# Designing a minibinder for a bacterial response regulator domain

How can a small protein grip a surface that mixes charge with grease? The site on this bacterial response regulatory domain-containing protein sets lysines and an aspartate among leucines, a valine and a loop with exposed backbone. A binder has to cover the nonpolar parts without leaving polar groups stranded, cut off from both water and a partner.

Target sequence: MSVVLIVEDNDKNMKLARDVLQAKGYSTLEAVTGEDGVRIAKEQCPDLVLMDIQLPGISGIDALKALRSDAQTAKIPVAALTASVTPTDRSQIAAAGFDAFLSKPINLKEFLETVKRLTEGERA

Starting binder, 87 residues: SKAEELLDQLEELLENPPDPKEAFLRFRRIVEKLMKVEHDEEVEDRFFDAMIRLMLIVADNMGDDEEEELNDFQNQMYELRDALMNQ

Here is the predicted structure of the unmutated complex.
């Protein structure tokens, strides 16, 4: 019964992630801005956050920093979602401390394997 | 309408899917007909739902030794989406 927070501003991308995760038995929470993602993560303490890097308002990288700065959310795994990764973007993502990154459009097998690993891999 | 009939066929296909390769071929044929018909946002939403369901069915039924074929299928699905929605 893992709970996954999806932070994504595009309604088609949100629907894809939601429908895929729910079909696999995950519960989902949704935010369309980085600010709301941080707030909901603090309030609901999900087991995983999927964070689009390119968000209106604060970026996904900034949202991650906010999650890491609060003891309530600092240990929640966060996977980055990104449409394309230049060498500079890849370096920034790695330096920011995301626990994984996934490209868009979503590769379903890679996506589901990563979600399973991050929701199950650090628990006994 | 013709678009609704085609969407009914897509949804029916997904209720009792054949093997993944056959399912994709039938799905593509129906979508190609759908491209020839006037359609609106509701049609596009129902198509997107069907696309996600087919992608899940294919991913569940293809093994690890078929990873390259699965990637090709997903790319073709996204290409069909773009073709339908950019007309």
């Amino acid at each position: 019964m893992s709970v996954v927070l999806i932070v994504e501003d595009n309604d088609k991308n949100m629907k894809l992630a939601r429908d895929v995760l729910q079909a696999k038995g995950y519960s989902t929470l949704e935010a369309v801005t980085g600010e709301d993602g941080v707030r909901i993560a603090k309030e609901q303490c999900p087991d995983l956050v999927l964070m689009d890097i390119q968000l209106p308002g604060i970026s996904g990288i900034d949202a991650l920093k906010a999650l890491r700065s609060d003891a309530q959310t600092a240990k929640i795994p966060v996977a980055a979602l990104t449409a394309s990764v230049t060498p500079t973007d890849r370096s920034q993502i790695a330096a920011a401390g995301f626990d994984a990154f996934l490209s868009k459009p979503i590769n379903l097998k890679e996506f589901l394997e990563t979600v399973k690993r991050l929701t199950e891999g650090e628990r006994a | 309408s013709k678009a609704e009939e085609l969407l009914d066929q897509l949804e029916e296909l997904l209720e009792n899917p054949p093997d993944p390769k056959e399912a994709f071929l039938r799905f593509r044929r129906i979508v190609e007909k759908l491209m020839k018909v006037e359609h609106d946002e509701e049609v596009e939403d129902r198509f997107f739902d069907a696309m996600i369901r087919l992608m899940l069915i294919v991913a569940d039924n293809m093994g690890d030794d078929e990873e390259e074929e699965l990637n090709d299928f997903q790319n073709q699905m996204y290409e069909l989406r773009d073709a339908l929605m950019n007309q």

All structures and binding effects here are computed predictions, and none comes from an experiment.

The binder meets the site with helices 3 and 4. Each trial mutates the running best, initially the starting design, and is compared with it.

## Trial 1: Met55→Leu

What happens when leucine replaces this helix 3 methionine?

Prediction: The modelled interaction is essentially unchanged. Both side chains rest against the target's Leu108, so either seems to supply the nonpolar surface needed. The running best keeps Met55.

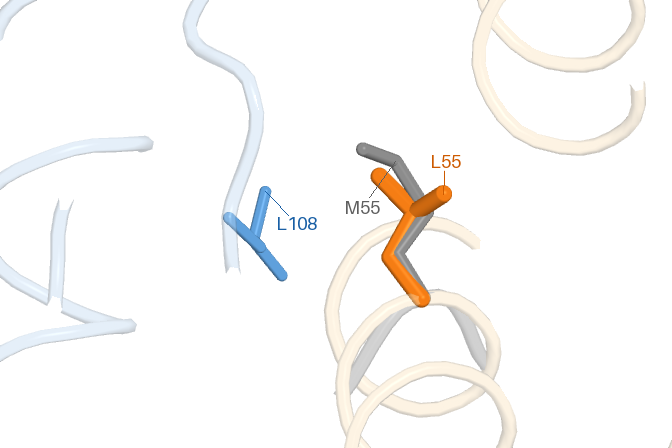
Met55→Leu beside the target's Leu108, with the old side chain gray, the new one orange and target residues blue. Each close-up shows one of several predicted models, with close polar atoms joined by dashes; a bond that most other predictions lack is treated as absent in the text.

## Trial 2: Tyr78→His

How does a smaller, more polar ring fare on helix 4?

Prediction: It is expected to hurt badly. Tyr78 lies against the target's Pro105 and hydrogen-bonds to the backbone of Ile106, whereas the histidine variant has no reliable placement. Histidine may be too short to do both jobs. Tyr78 stays.

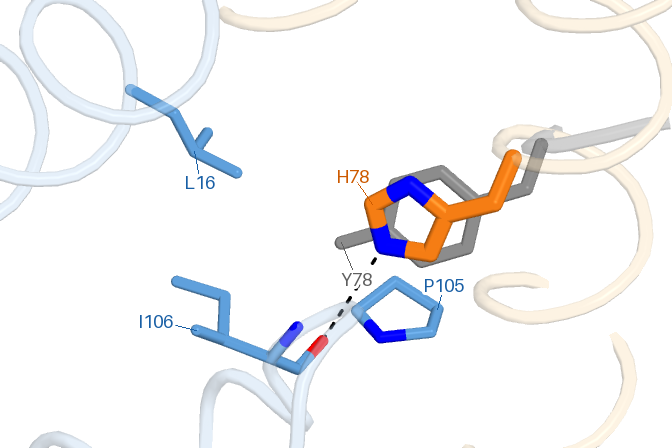
Tyr78→His with the target's Leu16, Pro105 and Ile106.

## Trial 3: Glu11→Asn

What comes of removing a negative charge from helix 1?

Prediction: The modelled interaction gets much stronger. Neither glutamate nor asparagine makes steady contact with the target here, so the contacts do not explain the gain. Asn11 joins the running best.

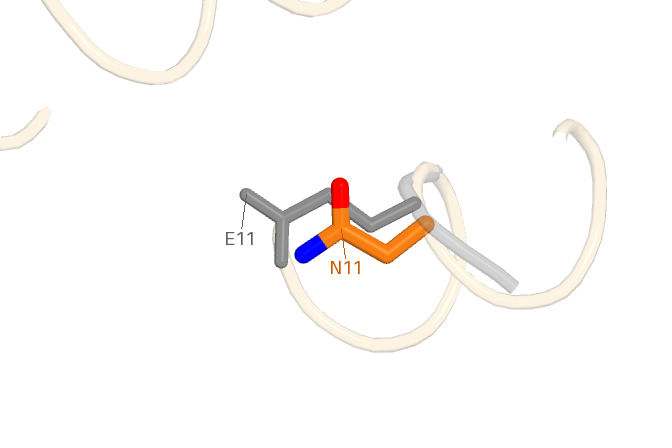
Glu11→Asn, with no target residue near enough to be drawn.

## Trial 4: Asp45→Ser/Asp49→Ala

What if two acids on helix 3 become small, neutral residues?

Prediction: A large loss of binding is expected. Asp45 forms a salt bridge with the target's Lys12, and Asp49 forms one with Lys15 while sitting near the like-charged Asp19. The variant cannot be positioned with confidence. Lost charge pairing is a plausible cause, though this trial cannot divide the blame. Both aspartates remain.

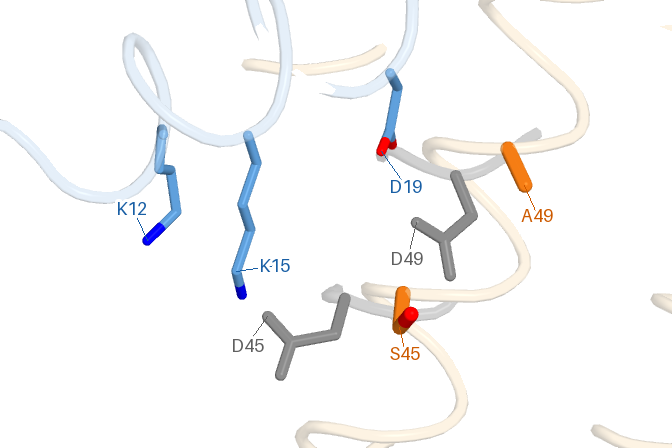
Asp45→Ser/Asp49→Ala with the target's Lys12, Lys15 and Asp19.

## Trial 5: Ile52→Leu

What does swapping isoleucine for its isomer do?

Prediction: The modelled interaction becomes far weaker. Ile52, on helix 3, nestles among the target's Lys15, Leu16 and Asp19, but with leucine the binding arrangement is uncertain. Leucine has the same volume and branches farther from the backbone, which suggests that shape matters here. Ile52 is retained.

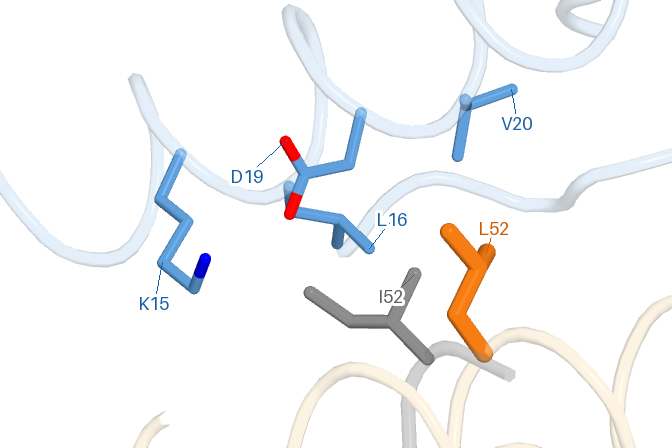
Ile52→Leu among the target's Lys15, Leu16, Asp19 and Val20.

## Trial 6: Phe48→Gln/Gln74→Asp

How does the binder respond to an amide on helix 3 and an acid on helix 4?

Prediction: The pair is expected to hurt. Phe48 covers the target's Lys12, Lys15 and Leu16. Gln48 still touches the lysines and adds a hydrogen bond to the Lys12 backbone, but leaves Leu16. Asp74 keeps Gln74's hydrogen bond to the target's Leu108 backbone while losing the packing against that residue.

Elsewhere, the binder's Asp45 loses its salt bridge, Glu67 meets the target's Lys109, and Tyr78 meets Ile106. Reduced nonpolar contact may explain the decline, but neither mutation is tested alone. Neither is kept.

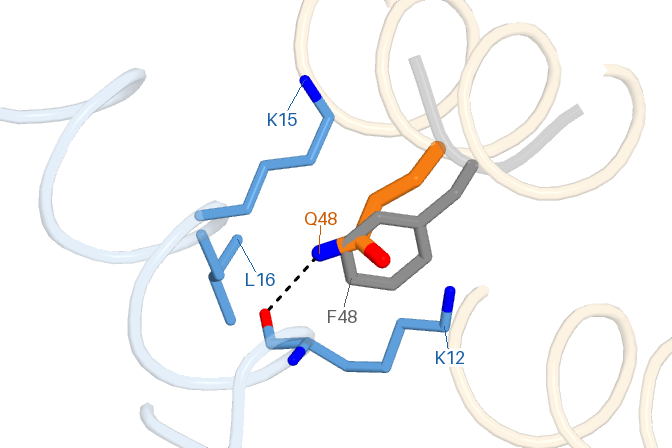
Phe48→Gln with the target's Lys12, Lys15 and Leu16.

## Trial 7: Leu56→Tyr

What follows from placing an aromatic ring at this helix 3 position?

Prediction: Modelled binding weakens sharply. Leu56 fits against the target's Val20, Ala23 and Leu108, while the tyrosine variant yields no trustworthy complex. A large ring with a polar tip probably crowds this nonpolar patch. The running best keeps Leu56.

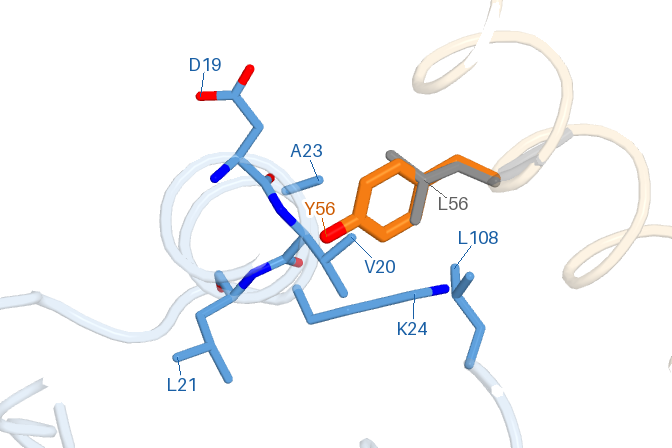
Leu56→Tyr, laid onto the earlier design's pose, near the target's Val20, Ala23, Lys24 and Leu108.

## Trial 8: Asp45→Asn

What is the effect of neutralizing this aspartate while preserving its size?

Prediction: It is expected to make little difference. The salt bridge to the target's Lys12 gives way to a glancing contact, so that bridge appears dispensable. This hints that position 49 mattered more in trial 4, although serine and asparagine need not behave alike. Asp45 stays.

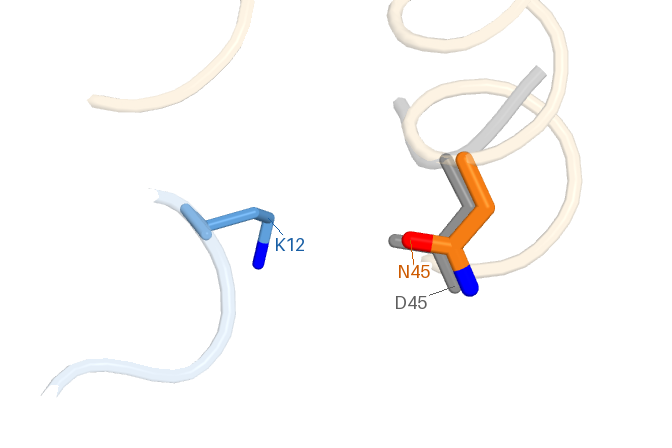
Asp45→Asn beside the target's Lys12.

## Trial 9: Asp49→Glu

And if the other aspartate keeps its charge but grows by a carbon?

Prediction: This is expected to hurt considerably. Glu49 leans against the target's Lys15 without forming Asp49's salt bridge. It is no longer close to the like-charged Asp19, but that evidently does not compensate. The exact placement of the carboxylate seems to matter, and Asp49 remains.

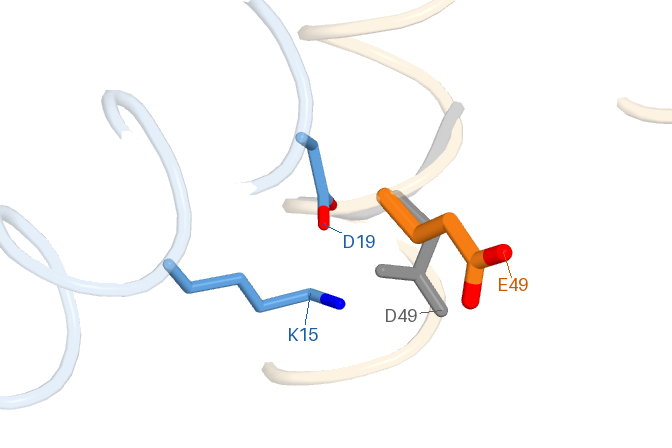
Asp49→Glu with the target's Lys15 and Asp19.

## Trial 10: Phe48→Trp

How does a larger aromatic side chain fare here?

Prediction: The modelled interaction gets much weaker. Trp48 still touches the target's Lys12 and Leu16 but loses phenylalanine's contact with Lys15. Lysine's hydrocarbon stem offers a good surface for a ring, and the bulkier indole may be unable to settle between these stems. Phe48 is retained.

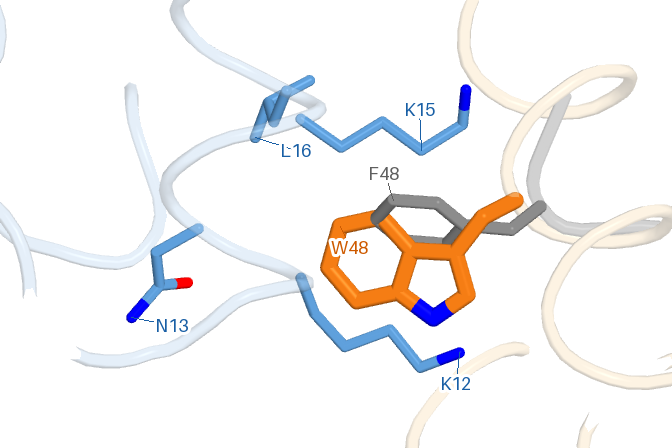
Phe48→Trp with the target's Lys12, Asn13, Lys15 and Leu16.

## Trial 11: Ala59→Val

What happens when this helix 3 alanine becomes a branched residue?

Prediction: The mutation is expected to help. Ala59 has no steady contact with the target, whereas Val59 reaches Leu108 and Lys109. The added carbons probably cover nonpolar surface that alanine leaves open. Val59 is carried forward alongside Asn11.

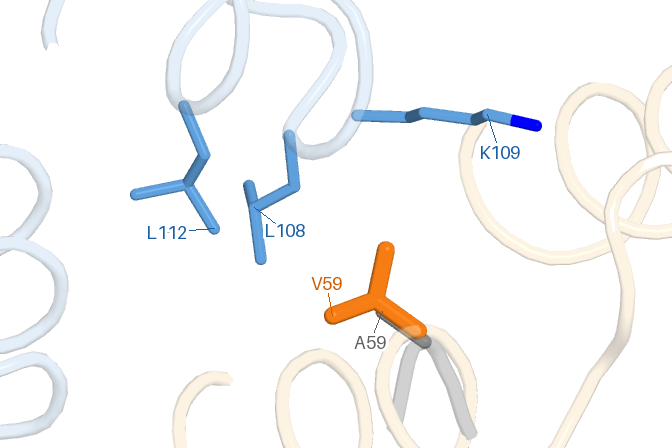
Ala59→Val near the target's Leu108, Lys109 and Leu112.

## Trial 12: Gln74→Asn

What does shortening this helix 4 amide do?

Prediction: Modelled binding stays about level. Asn74 preserves the hydrogen bond to the target's Leu108 backbone and adds one to the backbone of Ile106, which the binder's Tyr78 now also rests against. Extra hydrogen bonds need not bring a gain, perhaps because they replace bonds to water. Gln74 stays.

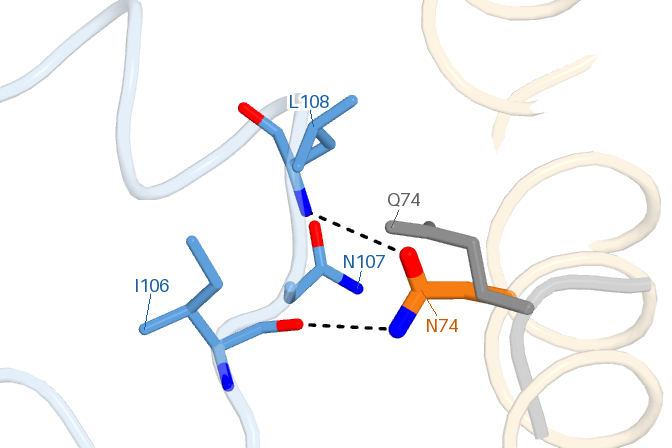
Gln74→Asn beside the target's Ile106, Asn107 and Leu108.

## Trial 13: Ile52→Val

What if isoleucine keeps its branch point but loses a carbon?

Prediction: A much weaker interaction is expected. Val52 touches only the target's Asp19, giving up Lys15 and Leu16. The binder's Asp45 also loses its bridge to Lys12, and Leu56 loses Val20 and Ala23. Taken with the leucine result, this suggests that isoleucine's length and branching together seat helix 3. Ile52 remains.

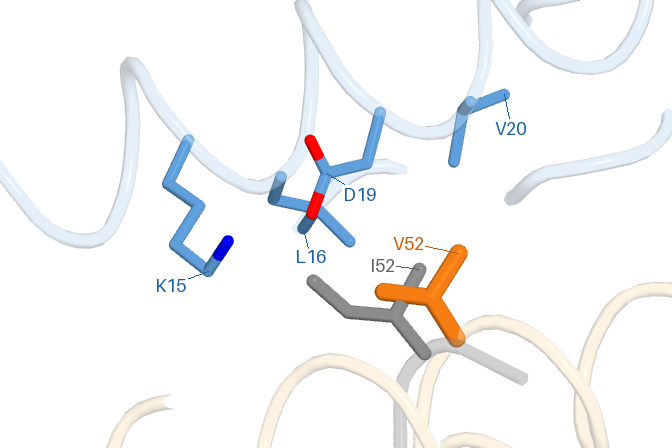
Ile52→Val among the target's Lys15, Leu16, Asp19 and Val20.

## Trial 14: Leu7→Val/Val59→Leu

How does trading leucine for valine on helix 1, and the reverse on helix 3, turn out?

Prediction: The modelled interaction gets stronger. Position 7 has no steady target contact before or after, and Leu59 meets the target's Leu108 and Lys109 as valine does. The binder's Glu67 gains a salt bridge to Lys109, and Asp49 gains packing against Lys15. Leucine may fill the space better and suit a helix more, but the gain cannot be assigned to either mutation. Both enter the running best.

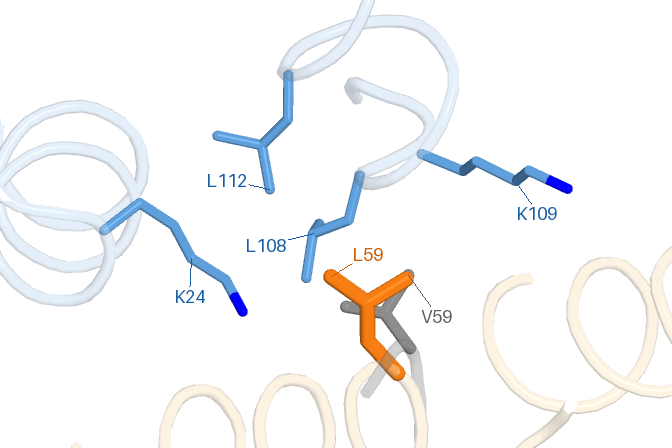
Val59→Leu with the target's Lys24, Leu108, Lys109 and Leu112.

## Trial 15: Tyr78→Phe

What results from removing only the tyrosine's hydroxyl?

Prediction: It is expected to hurt. Phe78 lies against the target's Leu16 and Pro105 just as tyrosine does, but cannot hydrogen-bond to the Ile106 backbone. That bond therefore appears useful, and the retained packing may be why the loss is milder than with histidine. Tyr78 is kept.

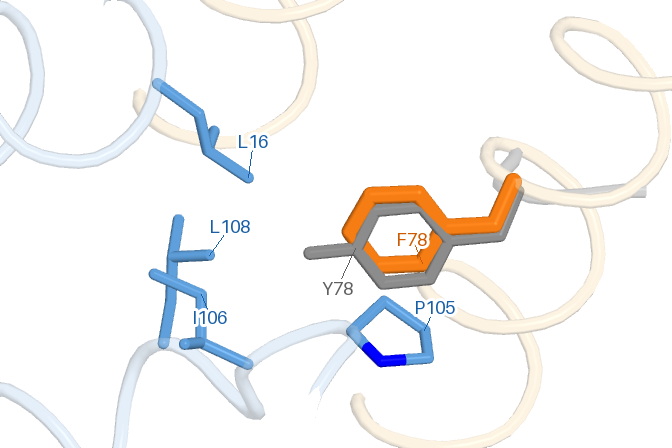
Tyr78→Phe with the target's Leu16, Pro105, Ile106 and Leu108.

## Trial 16: Arg81→Lys

What about exchanging one basic residue for another on helix 4?

Prediction: No real change in binding is expected. Arg81 only grazes the target's Pro105, and Lys81 makes no steady contact, so there seems to be little to lose. Arg81 stays.

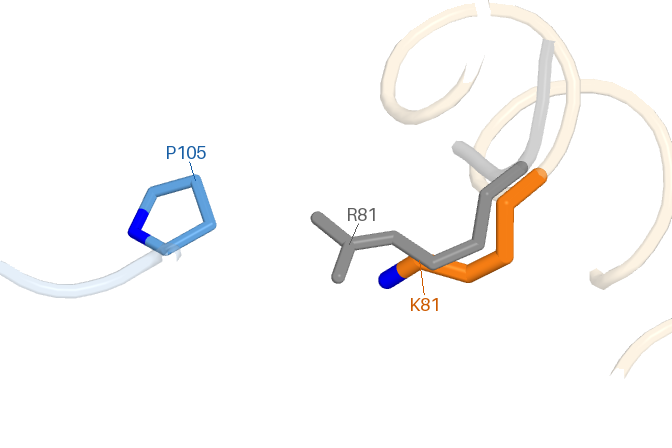
Arg81→Lys near the target's Pro105.

## Trial 17: Asp60→Phe/Tyr78→Phe

How do phenylalanines at these helix 3 and helix 4 positions fare together?

Prediction: The modelled interaction weakens. Phe60 trades Asp60's salt bridge with the target's Lys24 for packing against Ala23 and Lys24, and Phe78 again lacks the bond to Ile106. The binder's Phe48 loses Leu16 and Ile52 loses Asp19, while Glu67 gains packing against Lys109. Tyr78→Phe is unfavorable by itself, so Phe60 offers no rescue, but its own effect is unclear. Neither mutation is kept.

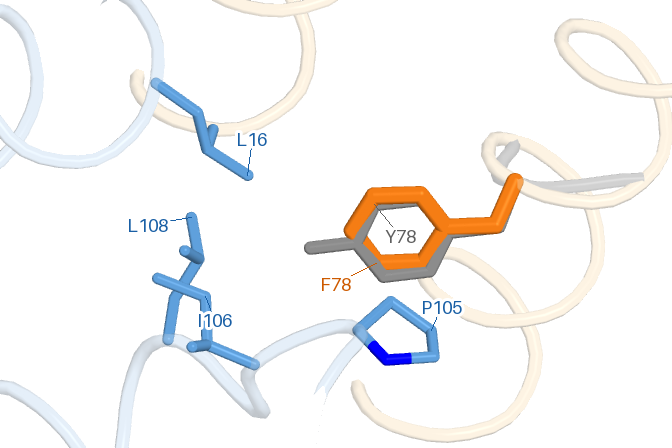
Tyr78→Phe in the double mutant, with the target's Leu16, Pro105, Ile106 and Leu108.

## The final design

The overall best comes from trial 14 and carries Leu7→Val/Glu11→Asn/Ala59→Leu. Its modelled interface is confidently placed, and it is expected to bind much more strongly than the start.

Final sequence: SKAEELVDQLNELLENPPDPKEAFLRFRRIVEKLMKVEHDEEVEDRFFDAMIRLMLIVLDNMGDDEEEELNDFQNQMYELRDALMNQ

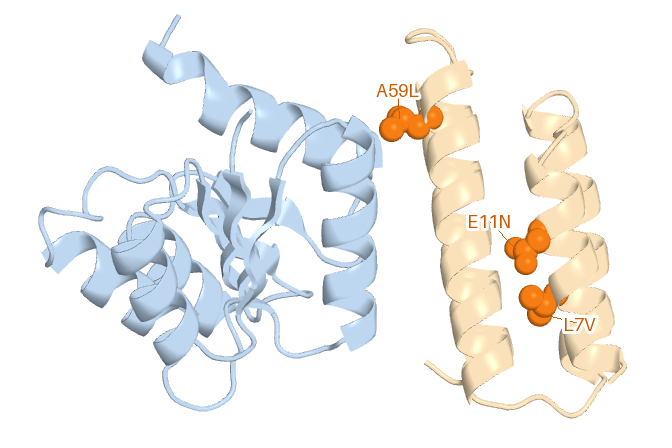
The final complex, with the target pale blue, the binder pale orange and side chains that differ from the start as orange spheres.

## What does this target want from a binder?

The predictions favor a closely fitted nonpolar strip on the binder's helix 3. Phe48 and Ile52 cover the target's Leu16 and neighboring lysine stems, and Leu56 covers Val20 and Ala23. Methionine or leucine at position 55 meets the target's Leu108, as does valine or leucine at 59. On helix 4, the predictions favor Tyr78, with its ring against the target's Pro105 and its hydroxyl bonded to the Ile106 backbone, and accept either glutamine or asparagine at 74.

Among the binder's charges, Asp49 opposite the target's Lys15 has the clearest support, while Asp45 can become asparagine and Arg81 lysine. Asp60, Asp64 and Glu67 also pair with target lysines, though their separate contributions are untested. Away from the interface, Asn11 is favored for reasons the contacts do not reveal.

The predictions argue against larger rings at binder positions 48 and 56, leucine or valine at 52, a longer acid at 49, and histidine or phenylalanine at 78. At these positions, they favor side chains that match the site in length and shape as well as in chemistry.